The target was a MoaF-like domain-containing protein from Pseudomonadota. Its site comprised two strand segments, the glycine- and alanine-rich loop joining them, and neighboring loops.

Target sequence: MNTAPALPLFAGRRFRVSYDGLAADNVYSADGRHVQYAILSGAYAGAQGEAACEWQQISEGVYALSWQEADGATVVHVDDFVGGRSLAWFTATDGSFHRMQGPLAAL

Starting minibinder, 83 residues: SERERLERELRRSKRVLRGTFKSFENVLVGVERILAEMKADGASEEALNEFLDGAGENKKRYIRTIAELEEKIARLERELAAL

The predicted pose of the binder on its target:
Amino acid sequence: MNTAPALPLFAGRRFRVSYDGLAADNVYSADGRHVQYAILSGAYAGAQGEAACEWQQISEGVYALSWQEADGATVVHVDDFVGGRSLAWFTATDGSFHRMQGPLAAL
Amino acid sequence: SERERLERELRRSKRVLRGTFKSFENVLVGVERILAEMKADGASEEALNEFLDGAGENKKRYIRTIAELEEKIARLERELAAL
Repeated sequence: MNTAPALPLFAGRRFRVSYDGLAADNVYSADGRHVQYAILSGAYAGAQGEAACEWQQISEGVYALSWQEADGATVVHVDDFVGGRSLAWFTATDGSFHRMQGPLAAL
Repeated sequence: SERERLERELRRSKRVLRGTFKSFENVLVGVERILAEMKADGASEEALNEFLDGAGENKKRYIRTIAELEEKIARLERELAAL
């Protein structure tokens, strides 16, 4: 076999998501299986960490991504890396649930 | 049973409290690190202030959440003691 499964478009790259009231930077490992996240604004500003990232390609340039933070909070994205848009669902450890959307930009 | 229900809820609440403390510690570390990185990257004063305002609100949220969890745990312990 002369090919391995293709790496996701976000592998080894850095991105900013800008939702209403929340901006965050996500840095993906070279194999795309880990994310380093940092929240830059909003009620969760200062939150940061590293998590194992699971992903599945939905269509050309569009991925579903998910990870769980160390405190148990969960993050799900549907990210269009070509079109520059992100949808996100964040469930905090207290059960509060946030549906967000906005620009996704390469850094 | 009622005792078993209260014991499960108490264990869950203590686990959530521990996770909340851990998350709060990560935020305290993150505020220092992210602020330093933003300054090194030349972030505007407006961006820095927005971050600090948000971080302040996040810290207040953790303090409030921890207080609420501690009170819930105390209540559950009193209910168990009354059985």

Helix 1 of the binder lay against target A38, G46, A47, Q48 and D71, while helix 2 covered much of the stretch from target L40 to G46. All structures and binding effects described here, however plausible, were computed rather than measured. Each mutant carried replacements in the binder and was compared with its parent, the incumbent, meaning the best design up to that point.

## Mutant 1: G30Q/N58G

Were the binder to take on G30Q/N58G, the predicted result would be a large loss of binding. Binder G30 had grazed target G46 and Q48, while binder N58 had rested against target A43 and Y44 and hydrogen-bonded to the backbone of Y44 and A45. The mutant could not be placed reliably. Crowding at position 30, loss of the asparagine amide, or both may have been responsible.

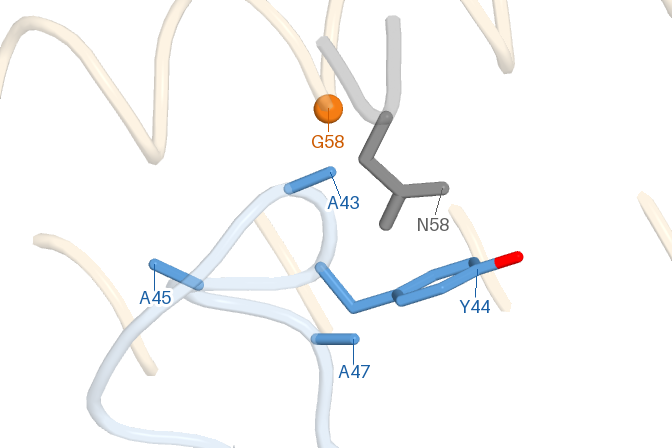
N58G near target A43, Y44 and A45, with the old side chain gray, the new orange and target residues blue. Each close-up shows one of several predicted models, with close polar atoms joined by dashes; only those that persist from model to model count as bonds in the text.

## Mutant 2: N26D

The binder was changed by N26D, with no net effect on predicted binding. Its hydrogen bond to target Q48 survived, presumably because it came from the binder's backbone. The aspartate also lay against Q48, without evident benefit.

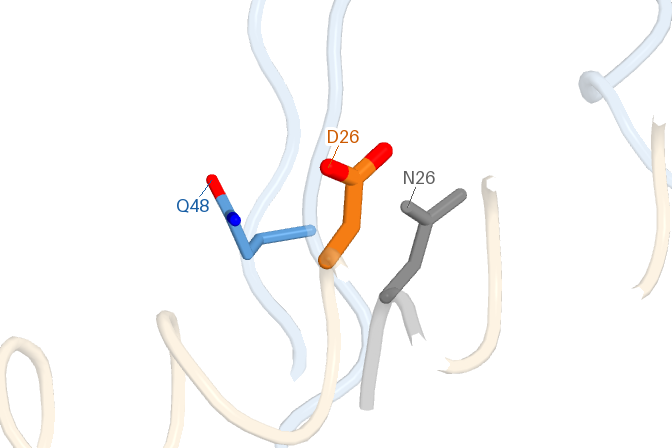
N26D beside target Q48.

## Mutant 3: N58F

In this binder, N58F sharply reduced predicted binding. No dependable complex emerged. A phenyl ring is bulkier than the asparagine amide and cannot reproduce its hydrogen bonds to the backbone of target Y44 and A45, suggesting that this loop preferred a compact polar partner.

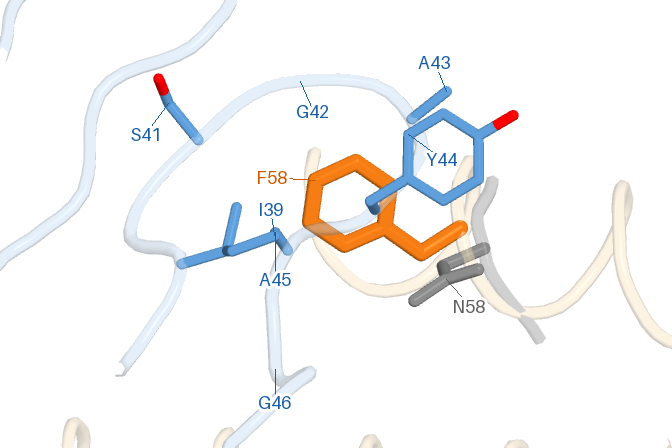
N58F laid onto the incumbent's pose, near target A43, Y44 and A45.

## Mutant 4: F51Y

Were F51Y introduced, weaker binding would be expected. Tyrosine retained the phenylalanine's contacts with target L40, A45 and G46. Elsewhere, binder N26 gained a hydrogen bond to the backbone of target Q48, and binder I34 lost contact with target G46. The added hydroxyl may have been awkward to accommodate on this largely nonpolar patch.

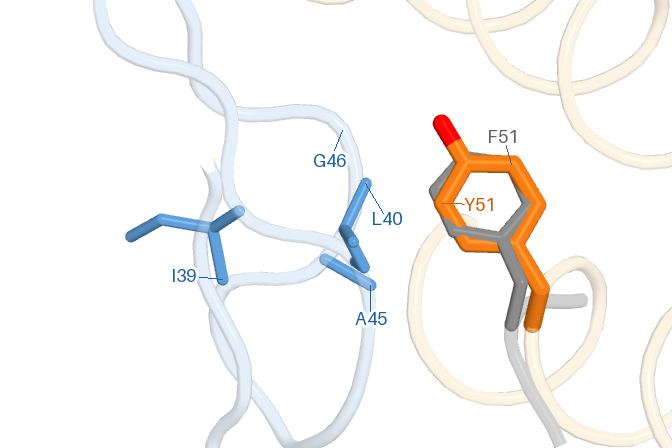
F51Y beside target I39, L40, A45 and G46.

## Mutant 5: V16L

The binder received V16L, and modelled binding stayed about the same. Valine had skimmed target T93, whereas leucine skimmed target D71, so the position appeared peripheral. A new hydrogen bond from binder S23 to the backbone of target D71 brought no clear advantage.

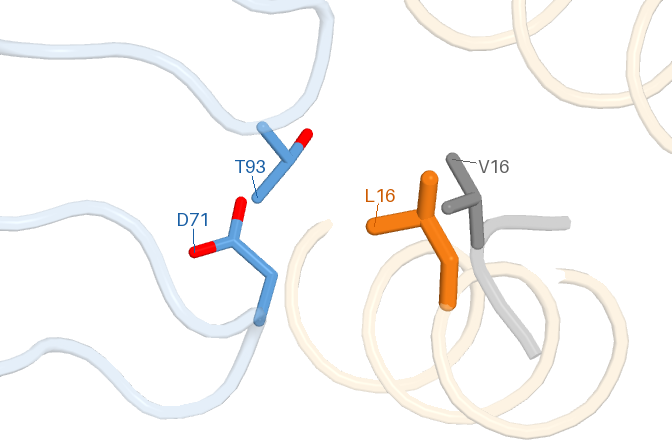
V16L near target D71 and T93.

## Mutant 6: F51E/T65K

F51E/T65K greatly weakened computed binding. The mutant's placement was uncertain. Binder T65 had made no stable target contact, so exchanging the ring against target L40, A45 and G46 for a charge seemed the likelier cause, although the replacements were not separated.

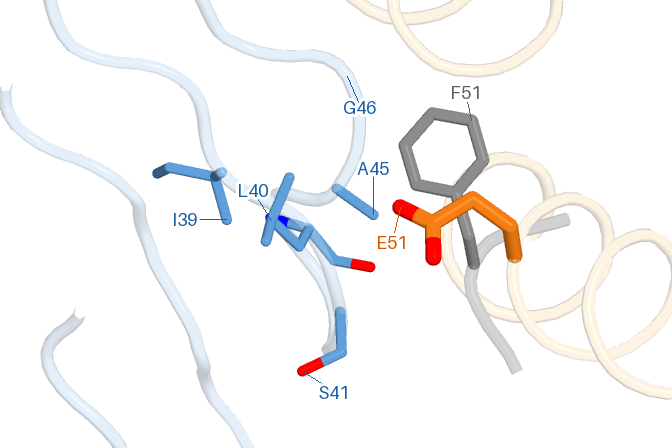
F51E superposed on the incumbent's pose, near target L40, A45 and G46.

## Mutant 7: I34S/E50T

Were the binder to carry I34S/E50T, predicted binding would fall steeply. Binder I34 had covered target A38 and G46, but serine only brushed target L40. Binder E50 had leaned on target S41, whereas threonine found no lasting partner. Both shorter side chains gave up packing, and either loss could have mattered.

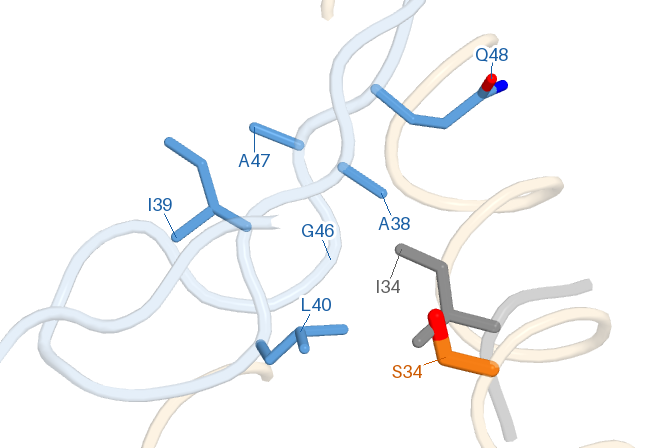
I34S near target A38, L40 and G46.

## Mutant 8: V27E/Y62W

The binder was altered by V27E/Y62W, and severe impairment of binding was predicted. Binder V27 had sat against target G46 and A47, and binder Y62 had lightly touched target D71. With no credible bound arrangement to inspect, a buried carboxylate and an oversized indole both remained possible explanations.

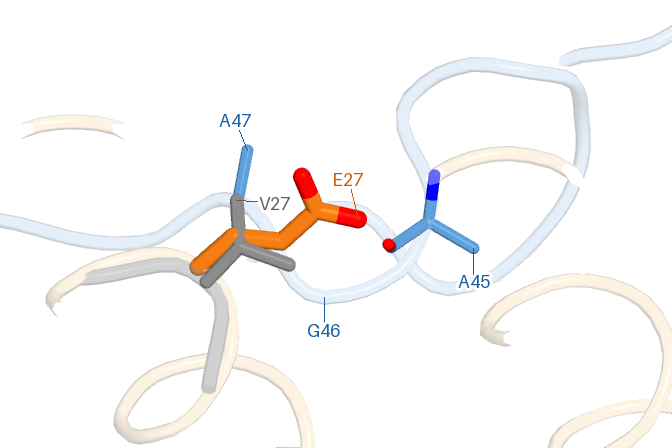
V27E laid onto the incumbent's pose, beside target A45, G46 and A47.

## Mutant 9: K22L/R33E

In this binder, K22L/R33E strongly reduced expected binding. The complex was no longer modelled with confidence. Binder K22 had scarcely reached target A70, while binder R33 had hydrogen-bonded to target Q48. Glutamate reverses arginine's charge and lacks its donor groups, a plausible cause, though K22L may have contributed.

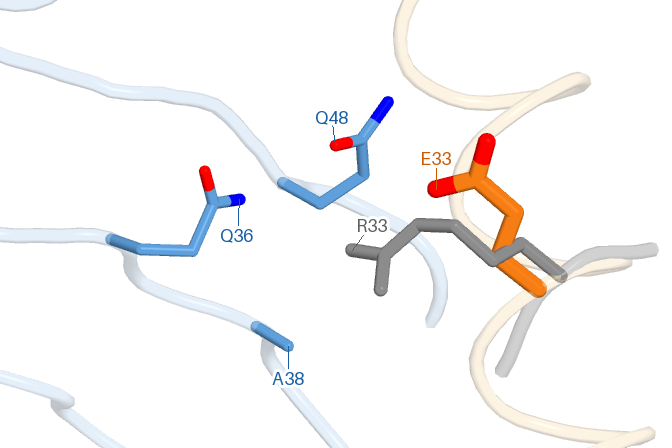
R33E overlaid on the incumbent's pose, near target Q36, A38 and Q48.

## Mutant 10: F51I

Were F51I adopted, a large loss of binding would be expected. No reliable pose was found. Because isoleucine is also nonpolar, hydrophobicity alone appeared insufficient, and its branched shape probably could not cover target L40, A45 and G46 as the flat ring had.

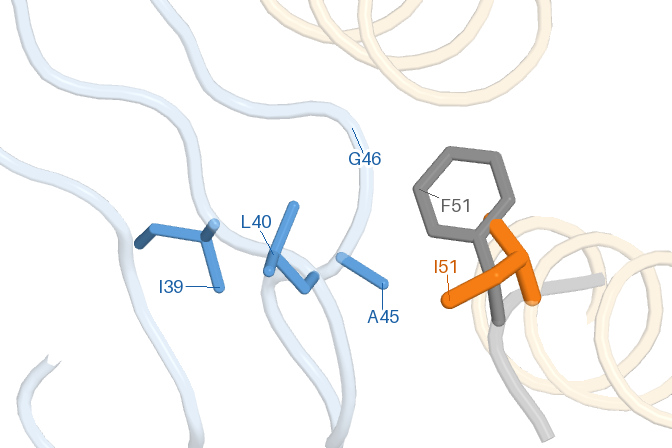
F51I superposed on the incumbent's pose, beside target L40, A45 and G46.

## Mutant 11: G30Q/R61E

The binder was given G30Q/R61E, and modelled binding deteriorated greatly. Binder R61 had lain against target Y44, but the mutant's contacts could not be assigned. Glutamate generally suits an aromatic face less well than arginine does. However, glutamine might have crowded target G46 and Q48, as in mutant 1, so the cause remained unresolved.

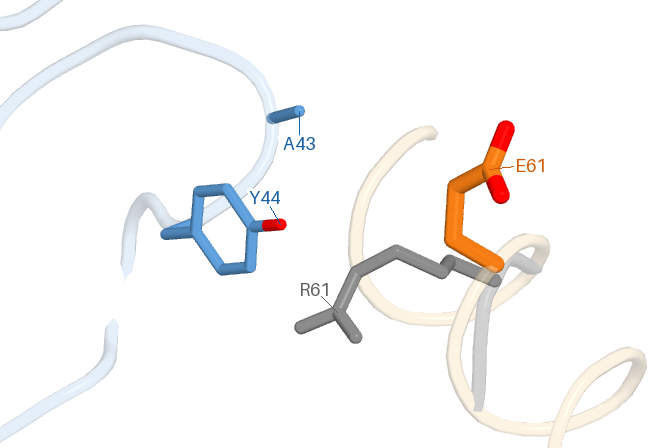
R61E laid onto the incumbent's pose, near target A43 and Y44.

## Mutant 12: F51L/R61W

F51L/R61W sharply lowered predicted binding. No trustworthy complex resulted. Leucine removed the ring facing target L40, A45 and G46, while tryptophan introduced rigid bulk beside target Y44. The result fitted a need for an aromatic residue at binder position 51, without isolating it.

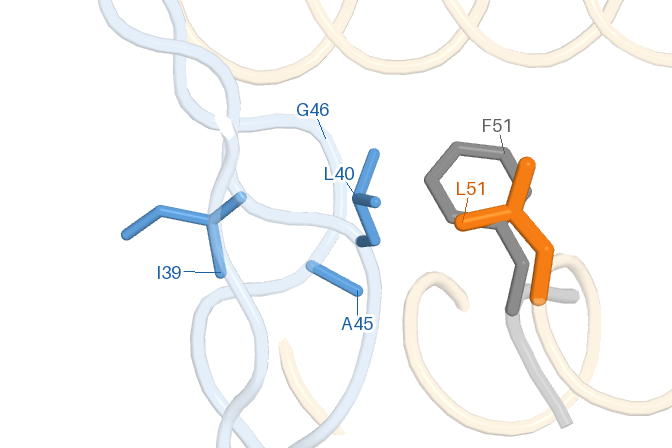
F51L overlaid on the incumbent's pose, near target L40, A45 and G46.

## Mutant 13: F51D

Were the binder to take on F51D, computed binding would drop severely. Its position on the target became uncertain. A short carboxylate presumably forfeited the ring's packing and would be costly to strip of water beside target L40 and A45.

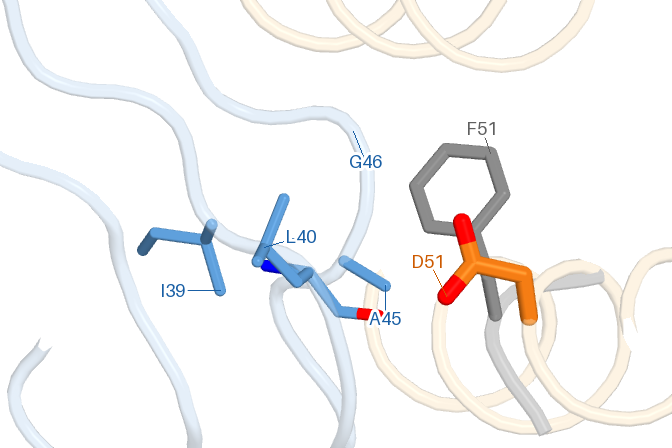
F51D superposed on the incumbent's pose, beside target L40, A45 and G46.

## Mutant 14: V29Q/F51A

The binder was changed by V29Q/F51A, and a large predicted loss of binding followed. The mutant had no well-defined placement. Binder V29 had only grazed target Q48, so truncating binder F51 was the more probable cause, given the single replacements at that position.

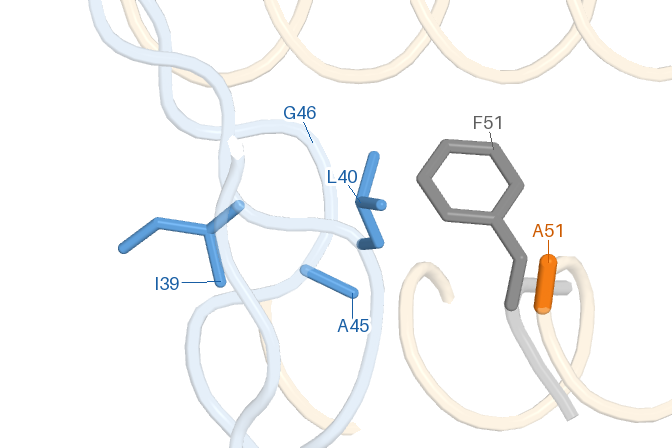
F51A laid onto the incumbent's pose, near target L40, A45 and G46.

## Mutant 15: S23N/V29D

In this binder, S23N/V29D did not appreciably alter predicted binding. Binder N23 kept the serine's contact with target D71 and added a hydrogen bond, while binder D29 lost the valine's faint contact with target Q48. The effects were either small or offsetting, and the starting design remained the incumbent.

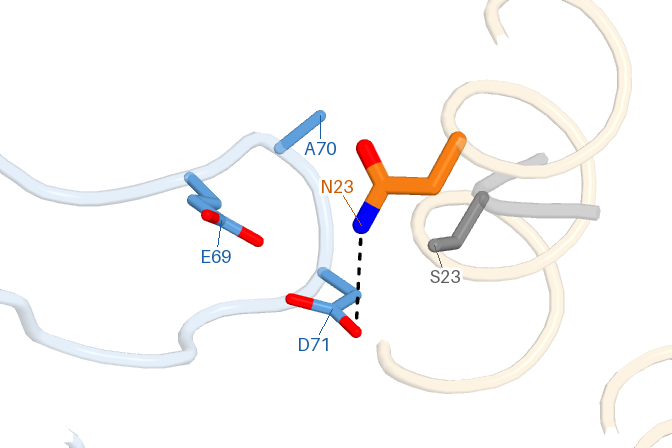
S23N beside target E69, A70 and D71.

## Mutant 16: M38K/E79Q

Were the binder to carry M38K/E79Q, the predicted result would be improved binding. Binder M38 had lacked a stable target contact, whereas lysine hydrogen-bonded to the backbone of target L40. Binder position 79 made no lasting contact before or after. In addition, binder I34 met target L40, binder Y62 hydrogen-bonded to target D71, and binder S23 bonded to that residue's backbone.

A long side chain ending in a donor suits an exposed carbonyl, making M38K a plausible contributor, but neither replacement was tested alone. Both were carried forward in the new incumbent.

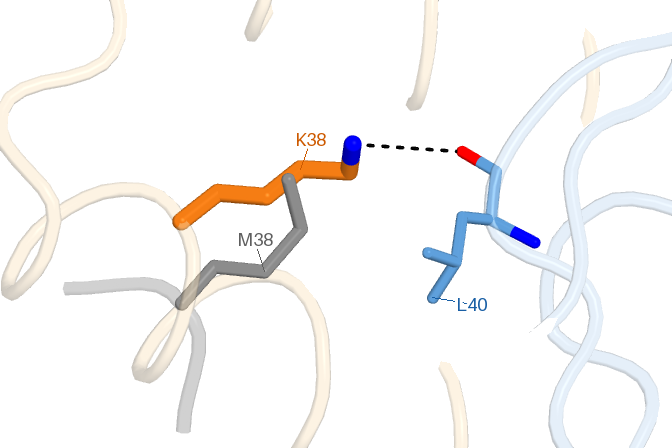
M38K beside target L40.

## Mutant 17: V27S

The incumbent was changed by V27S, and what followed was an enhancement of predicted binding. Valine had pressed against target G46 and A47, which serine only brushed. Binder K22 and I34 lost their packing against target A70 and G46, respectively, and binder S23 lost its bond to the backbone of target D71.

These losses did not explain the gain, although a small hydroxyl-bearing residue may have suited the exposed target backbone. V27S joined M38K/E79Q in the incumbent.

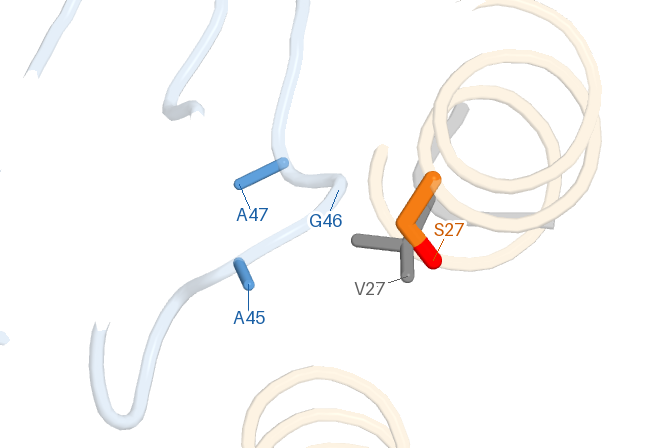
V27S beside target A45, G46 and A47.

## Mutant 18: S27T

In this binder, S27T left modelled binding essentially unchanged. Threonine restored packing against target G46 and A47, binder I34 and F51 regained target G46, and binder N58 regained target A43. The fuller packing brought no evident benefit, consistent with the shared hydroxyl mattering more than the extra methyl group. Serine was retained.

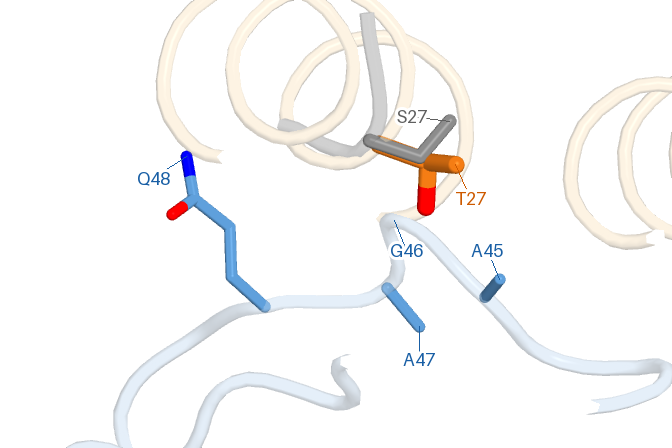
S27T near target G46, A47 and Q48.

## The final design and the target's preferences

The best design overall was mutant 17, carrying V27S/M38K/E79Q. It was predicted to bind far better than the starting design, with a confidently modelled interface.

Final sequence: SERERLERELRRSKRVLRGTFKSFENSLVGVERILAEKKADGASEEALNEFLDGAGENKKRYIRTIAELEEKIARLERQLAAL

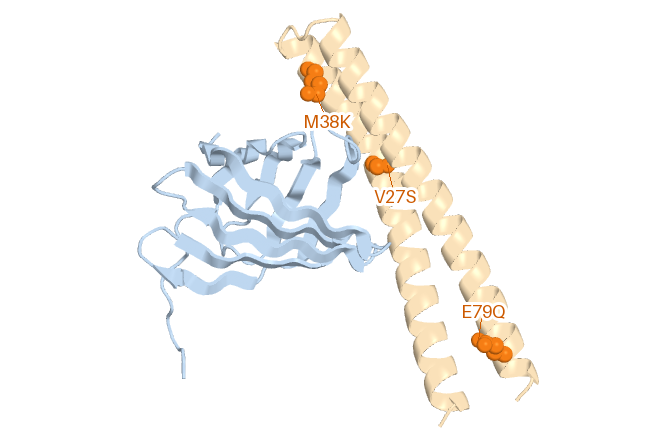
The final complex, with the target pale blue, the binder pale orange and side chains differing from the start as orange spheres.

The predictions favored a nonpolar center flanked by hydrogen bonds. Binder F51 rested on target L40 and A45, supported by binder I34 and A55, respectively. Phenylalanine was the clearest preference, since tyrosine fared worse and isoleucine and aspartate much worse. Asparagine was favored at binder position 58, against target Y44. Its final hydrogen bond, to target A43, ran between backbones, so fit may have mattered as much as its amide.

Around this center, the favored design used long, basic side chains. Binder K38 hydrogen-bonded to the backbone of target L40, binder R33 bonded to target Q48, binder R61 lay against target Y44, and binder R64 formed a salt bridge with target D94, although none was tested in isolation. Serine or threonine was preferred at binder position 27, while binder positions 23 and 26, facing target D71 and Q48, tolerated the small polar alternatives tried.

The predictions chiefly argued against losing the ring at binder position 51 or adding one at 58. On the weaker evidence of paired replacements, they also discouraged enlarging binder G30, shortening binder I34, and placing glutamate at binder positions 27, 33 or 61.